Our target is a universal stress protein, with this sequence: MYKKILLAADGSDHSIRTAVRAAELAKLQGDGKVTIIYVIDGDQSKSDVLSEGDQGMIEQRRQQRLKPIEDILQEKNAPYQITIEHGEPGPTIVKYANENAFDLVVIGSRGLNTLQEMVLGSVSHKVAKRAKCPVMIVK

Our starting design is a 74-residue minibinder: DEAKDLLKYLDAANAVHKLIEDGIDEGDKDFKAAAKTFKKLAKKTKNVDVFVSAEDKKDKKKAAKIFEKAYNAQ

The predicted pose of the binder on its target:
Amino acid sequence: MYKKILLAADGSDHSIRTAVRAAELAKLQGDGKVTIIYVIDGDQSKSDVLSEGDQGMIEQRRQQRLKPIEDILQEKNAPYQITIEHGEPGPTIVKYANENAFDLVVIGSRGLNTLQEMVLGSVSHKVAKRAKCPVMIVK
Amino acid sequence: DEAKDLLKYLDAANAVHKLIEDGIDEGDKDFKAAAKTFKKLAKKTKNVDVFVSAEDKKDKKKAAKIFEKAYNAQ
Repeated sequence: MYKKILLAADGSDHSIRTAVRAAELAKLQGDGKVTIIYVIDGDQSKSDVLSEGDQGMIEQRRQQRLKPIEDILQEKNAPYQITIEHGEPGPTIVKYANENAFDLVVIGSRGLNTLQEMVLGSVSHKVAKRAKCPVMIVK
Repeated sequence: DEAKDLLKYLDAANAVHKLIEDGIDEGDKDFKAAAKTFKKLAKKTKNVDVFVSAEDKKDKKKAAKIFEKAYNAQ
């Protein structure tokens, strides 16, 4: 049974495909739930240049990138929540999945590379090697 | 139904993983059958790979071999 599903998301077209897979599995379980994890990379150089106004703009961009994923989960009537974590993407996803006893991690094999966003494709193998639960890698 | 096929794929991956954690040899009849089922489902299921890791270093190596090999066979 795969009721607690952790969806690693970055708002790319790959993330949309991963969200479709996660929603389908959650709906098939009847009482499945998707937790969307969005990891803000702790790059110190980018953190050092950010002001409060810049952080507000970055938060707005983050919400806009997650919107298509939320729309998919809502359209498919899959219950979901969002968690925003800070740190290195791979280790952060693994820690969250293991500490919260998730049944499945869904992650893309490739993602859009941006200056302020997590690149999920490069981290999928790191997550697959360390998560205690199964990891579904969506291409 | 694609979602039901994904569940079968996940279950097949977990079956192989359990045999690895139980220390069952790769030459064992049950291991070979489970691995064959997983590989068949991996071929049938396009654009999705499933990986289940293990805590022990030797078991991690076995897991990587089986799951990465099926990934590359697509």

The site has two parts. The binder's first helix lays L6, L7 and L10 across a hydrophobic patch of target residues Y2, L25, L28, L104 and M136. Next door, binder residues 47, 49 and 51 form backbone hydrogen bonds with target K139, I137 and V135, pairing strand with strand. Every structure and binding effect you'll meet is a computer prediction, not a measurement.

## Trial 1

The F51W/E55L/Y71A variant is predicted to bind worse than the start, our current lead. On the binder's strand, W51 keeps phenylalanine's contacts and adds target H125. L55 loses a faint contact with target K132, while A71 gains a backbone hydrogen bond to target K139. These contacts don't explain the decline.

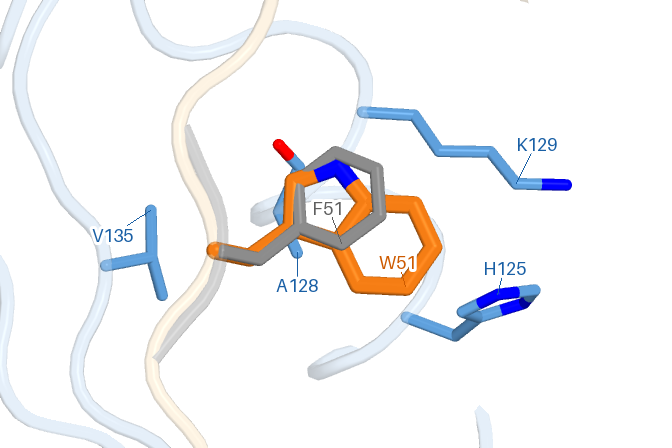
F51W, with the old side chain gray, the new one orange, and target H125, A128, K129 and V135 blue. The close-ups each come from a single predicted structure, whose polar contacts are dashed; some don't hold up in repeat predictions, and the text doesn't count them.

## Trial 2

I'd call D11L/K60Y a big loser for predicted binding. Leucine in the first helix touches target M1 but cannot make aspartate's hydrogen bond to target Y2. That may be the cost, though position 60 also stops grazing target K129.

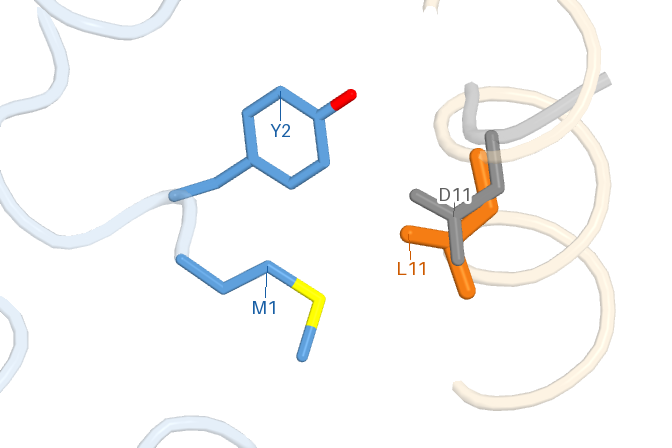
D11L beside target M1 and Y2.

## Trial 3

Now look at E2K/L10F/E68S. The prediction: greatly reduced binding. K2 turns a salt bridge with target R21 into a meeting of positive charges, and F10 loses leucine's contact with target L25. Either could hurt; position 68 lies off the interface.

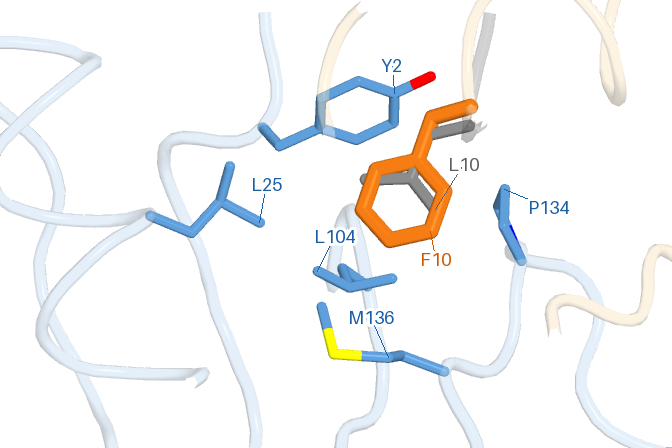
L10F among target Y2, L25, L104 and M136.

## Trial 4

The L6Y/N47I/F51V variant is expected to bind worse. Y6 gains a hydrogen bond to target R21 and the backbone pairing survives, but the smaller V51 no longer reaches target K129. Perhaps that lost packing outweighs the gain.

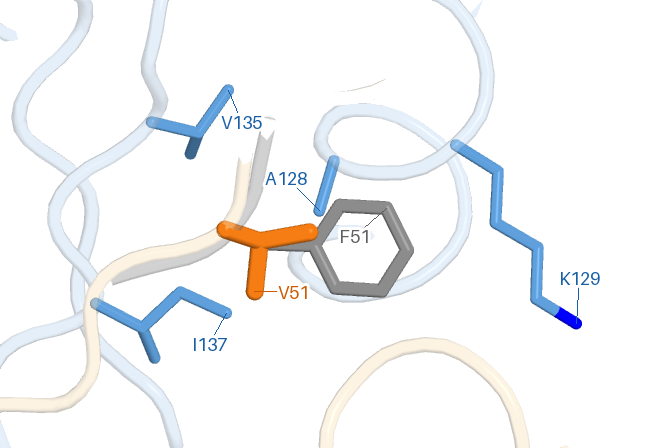
F51V near target A128, K129, V135 and I137.

## Trial 5

I'd call V50I/V52Q a predicted winner. On the strand, I50 brushes target M136 as well as V135, and in the following loop Q52 rests on target P134, as valine does. Binder N14 loses its hydrogen bond to target Y2, so the contacts offer little explanation. Both mutations go into the current lead.

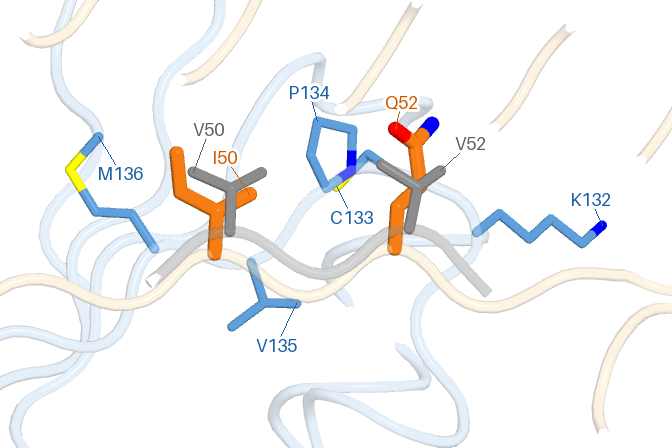
V50I/V52Q along target residues K132 to M136.

## Trial 6

Consider A13L/Q52H/K58D. The computed call: essentially no change. H52 adds contact with target C133 and a hydrogen bond to the target's K132 backbone, L13 grazes target P134, and D58 stays clear. Extra contacts need not bring an advantage, and we keep the current lead.

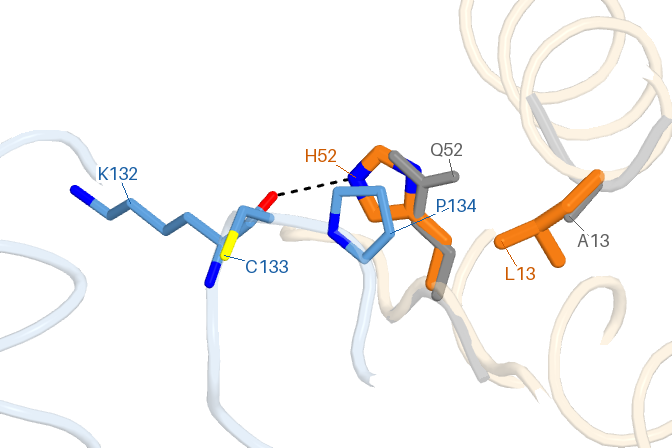
A13L/Q52H beside target K132, C133 and P134.

## Trial 7

The L7F/L10R variant is predicted to bind far worse. It cannot be placed reliably, so we have no new contacts to read. Both leucines normally sit on the hydrophobic patch, where burying arginine's charge is probably costly.

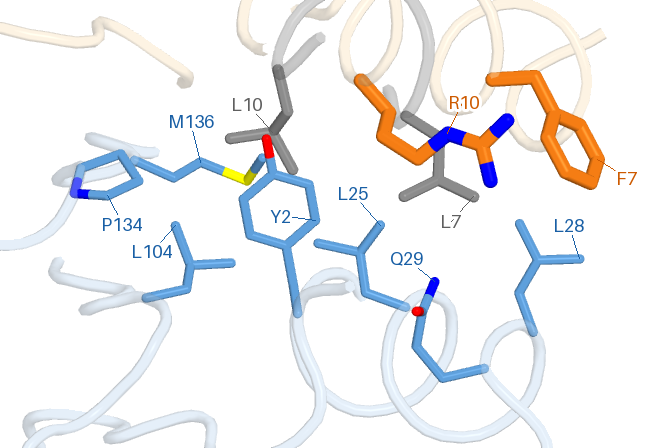
L7F/L10R laid onto the earlier design's pose, near target Y2, L25, L28 and M136.

## Trial 8

I'd call A13H/N47D/D49K a winner for modelled binding. In the loop before the strand, D47 gains a salt bridge to target R21, while binder E2 loses its own. K49 gives up the salt bridge to target K139, but both mutated positions keep their backbone bonds. H13 makes no lasting contact, and binder L6 now also meets target R21 and L25.

The new charge pairing and packing may explain the gain, though we can't separate the mutations. All three join the current lead.

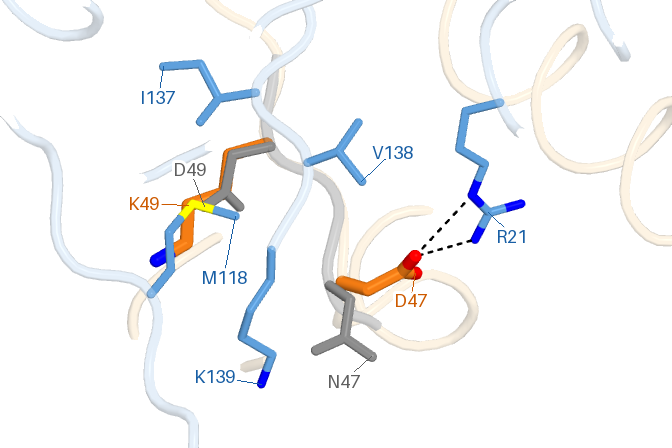
N47D/D49K with target R21, I137 and K139.

## Trial 9

Take L7I/D47I/I50L. The prediction: much weaker binding. I7 loses target L28, and I47 forfeits the salt bridge to target R21. L50 settles against target M136, apparently without compensating.

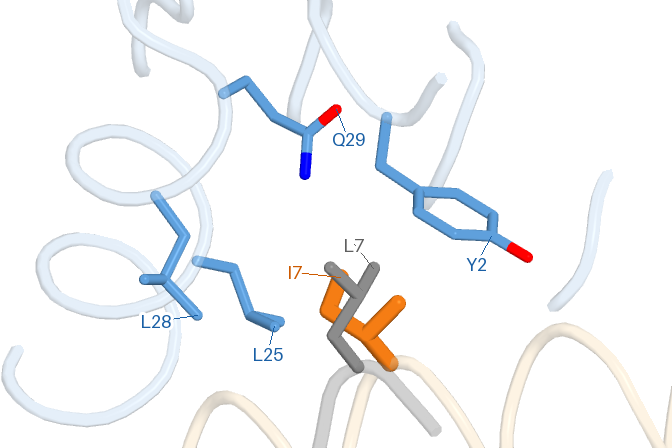
L7I near target Y2, L25, L28 and Q29.

## Trial 10

The L6E/L10W variant is computed to bind far worse. No trustworthy arrangement of the complex emerges. Both original leucines touch target M136, and I suspect that neither a charge nor a bulky ring suits that surface.

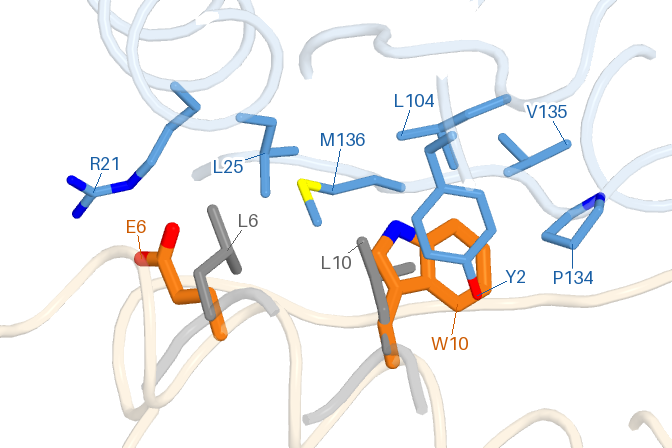
L6E/L10W with target R21, L25, L104 and M136.

## Trial 11

I'd call E2W/A3K/L6V a predicted loser. W2 gains packing against target R21, E24 and L25, and K3 keeps alanine's partners. But the shorter V6 loses target R21 and only skims L25 and M136, which suggests that leucine's reach matters.

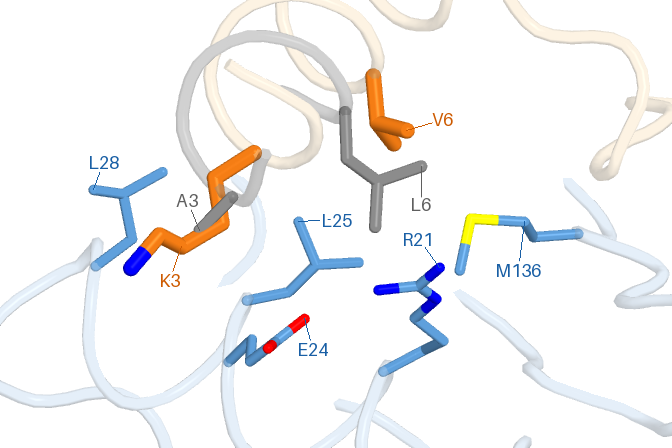
A3K/L6V facing target R21, E24, L25, L28 and M136.

## Trial 12

Here is K49M/Q52P. The computed call: reduced binding. M49 adds packing against target I137 and K139. Proline, however, loses glutamine's hydrogen bond to the target's K132 backbone and loosens contact with C133 and P134, a plausible source of the decline.

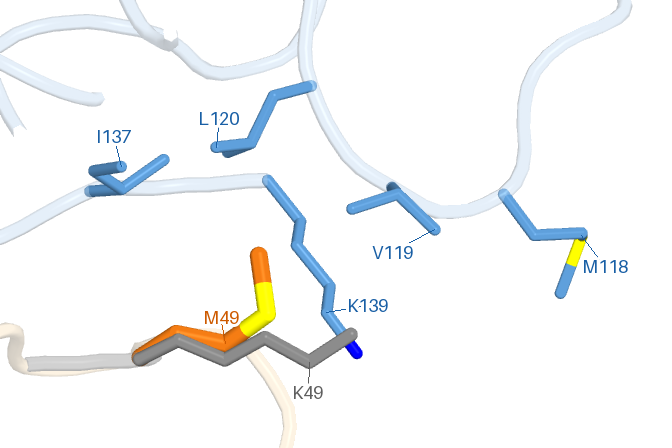
K49M near target M118, L120, I137 and K139.

## Trial 13

The K46P/K58D variant is expected to bind about equally. Neither loop position 46 nor position 58 in the third helix steadily touches the target, before or after. The current lead stays.

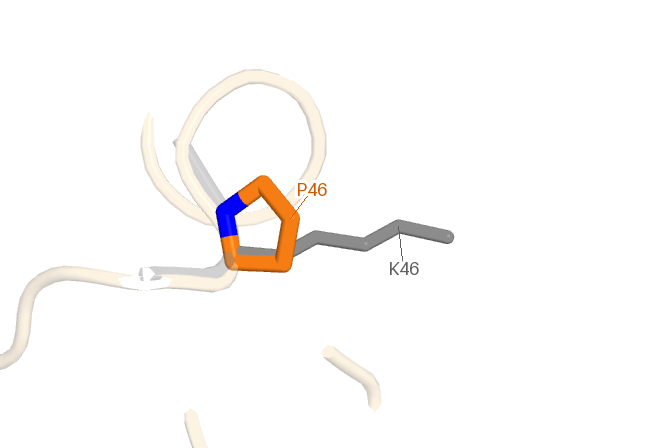
K46P, with no target residue close enough to draw.

## Trial 14

I'd call K49Y/F51T a loser for predicted binding. The backbone bonds hold, but threonine loses phenylalanine's packing against target I137. Y49 picks up that residue, yet seems unable to make up for the smaller, more polar side chain at 51.

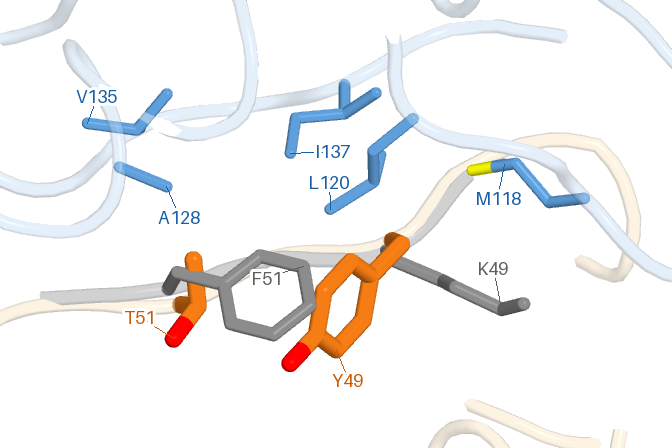
K49Y/F51T beside target A128, V135 and I137.

## Trial 15

Let's look at L10R/I50V/F51A. The prediction: sharply reduced binding. The binder's placement becomes uncertain. Going by the old contacts, both halves of the interface probably suffer, with a charge facing target L104 and M136 and no ring covering target A128 and I137.

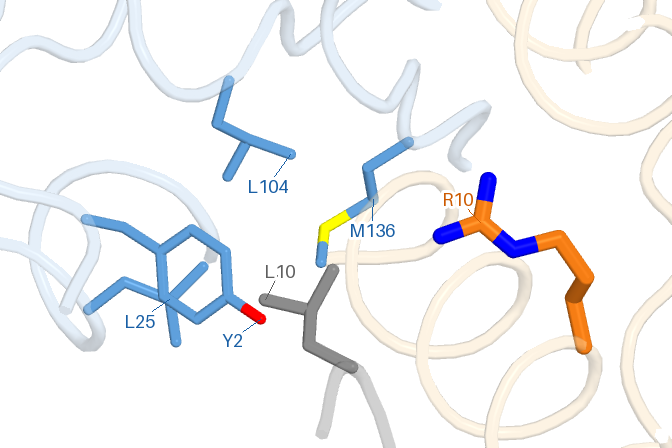
L10R superimposed on the earlier design's pose, with target Y2, L25, L104 and M136.

## Trial 16

The K4Q/L6I/L10Y variant is modelled to bind far worse. Q4 and I6 keep their predecessors' partners. Y10 reaches target P134 and hydrogen-bonds to the target's D103 backbone, but leaves M136, hinting that tyrosine fits leucine's place poorly.

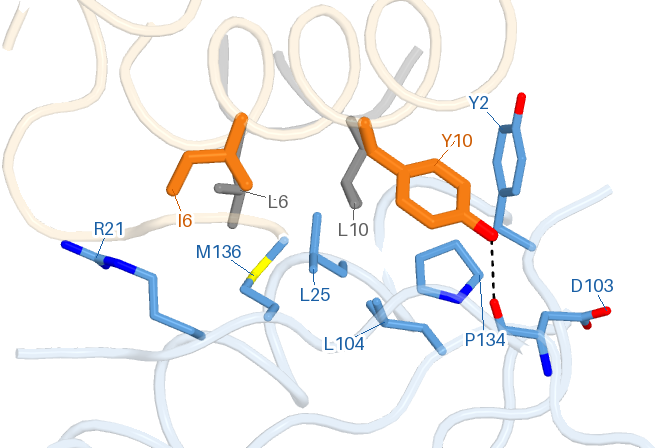
L6I/L10Y among target Y2, D103, L104, P134 and M136.

## Trial 17

I'd call D11N/E68K neutral for predicted binding. Asparagine preserves the hydrogen bond to target Y2, and position 68 remains out of contact. That bond may matter more than the charge at 11. Neither mutation is carried forward.

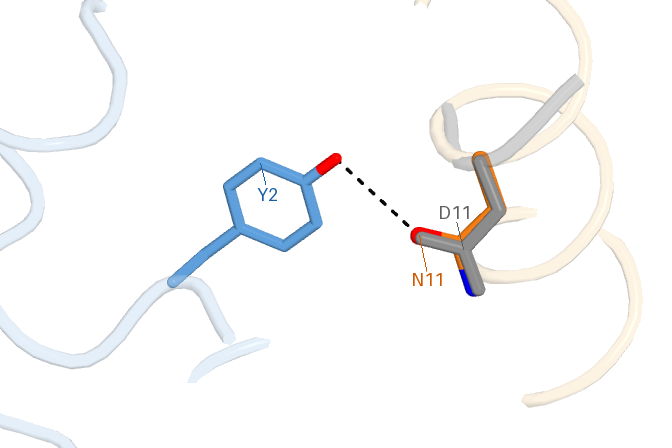
D11N next to target Y2.

## Trial 18

Turn to A3D/L6W/S53Q. The computed call: much weaker binding. D3 pairs with target R21 but sits near the like-charged E24. W6 trades target L25 for E24, and Q53 bonds to the target backbone at K129 instead of A131. Binder L7 and D11 both lose target Y2, so the helix may be displaced.

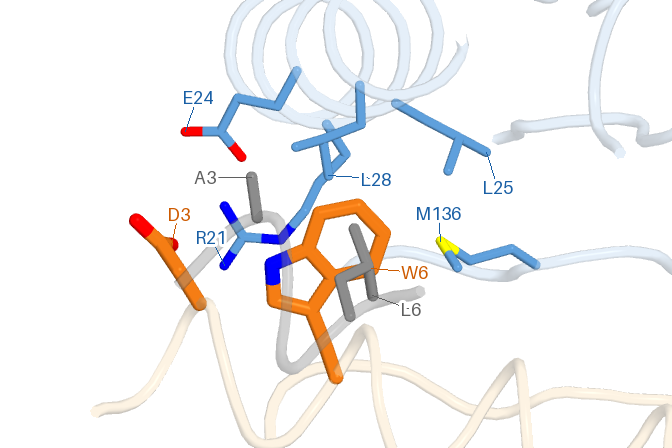
A3D/L6W facing target R21, E24, L25 and M136.

## Trial 19

The L7V/D47L variant is predicted to bind worse. V7 keeps target L28 but loses Y2 and L25, and L47 cannot form the salt bridge to target R21. Binder L6 also leaves target L25 and M136, so both packing and charge may contribute.

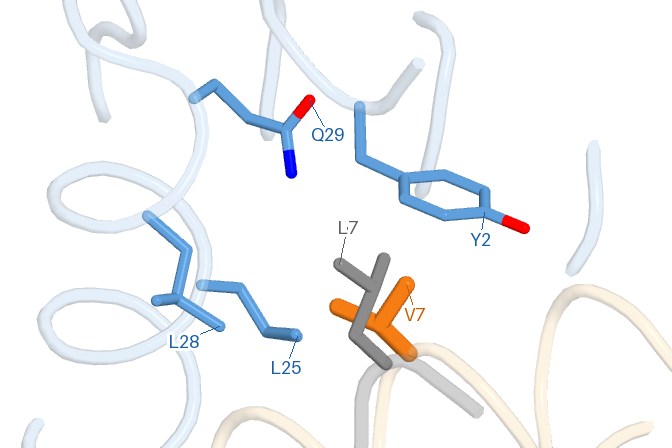
L7V near target Y2, L25 and L28.

## What this target wants

Our best design comes from trial 8 and carries A13H/N47D/D49K/V50I/V52Q: DEAKDLLKYLDAHNAVHKLIEDGIDEGDKDFKAAAKTFKKLAKKTKDVKIFQSAEDKKDKKKAAKIFEKAYNAQ

It is predicted to bind far better than the start, with a confidently modelled interface.

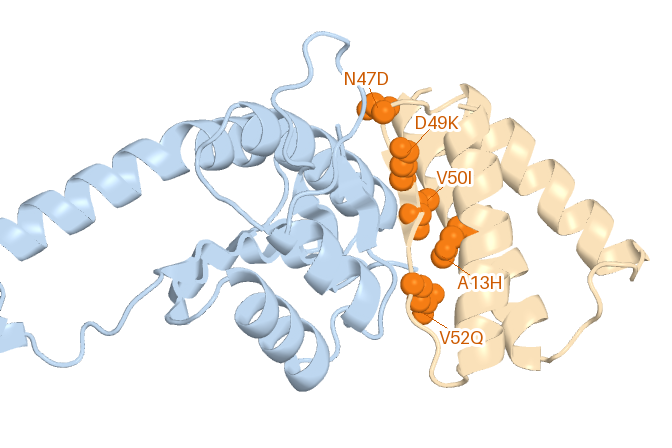
The final complex, with the target pale blue, the binder pale orange, and side chains that differ from the start as orange spheres.

So what should you take home? Mutations always come in groups here, so any lesson about a single position is an inference. On the binder's first helix, the predictions favor leucine at 6, 7 and 10, against the target's hydrophobic patch. Every variant that replaces one fares worse, and far worse whenever L10 is involved. At 11, they favor a hydrogen-bond partner for target Y2, either aspartate or asparagine.

Around the binder's strand, they favor backbone pairing through 47, 49 and 51, with aspartate at 47 facing target R21 and phenylalanine at 51 covering target A128 and I137. Lysine at 49 and isoleucine at 50 accompany the gains without a clear role of their own. At 52, glutamine or histidine can reach the target's K132 backbone.

The predictions argue against charges, aromatic rings or beta-branched side chains in place of those leucines. They also disfavor hydrophobic residues at 11 or 47, the larger and smaller replacements tried at 51, and proline at 52. On this target, a new contact seldom seems to repay disturbing the ones that already fit.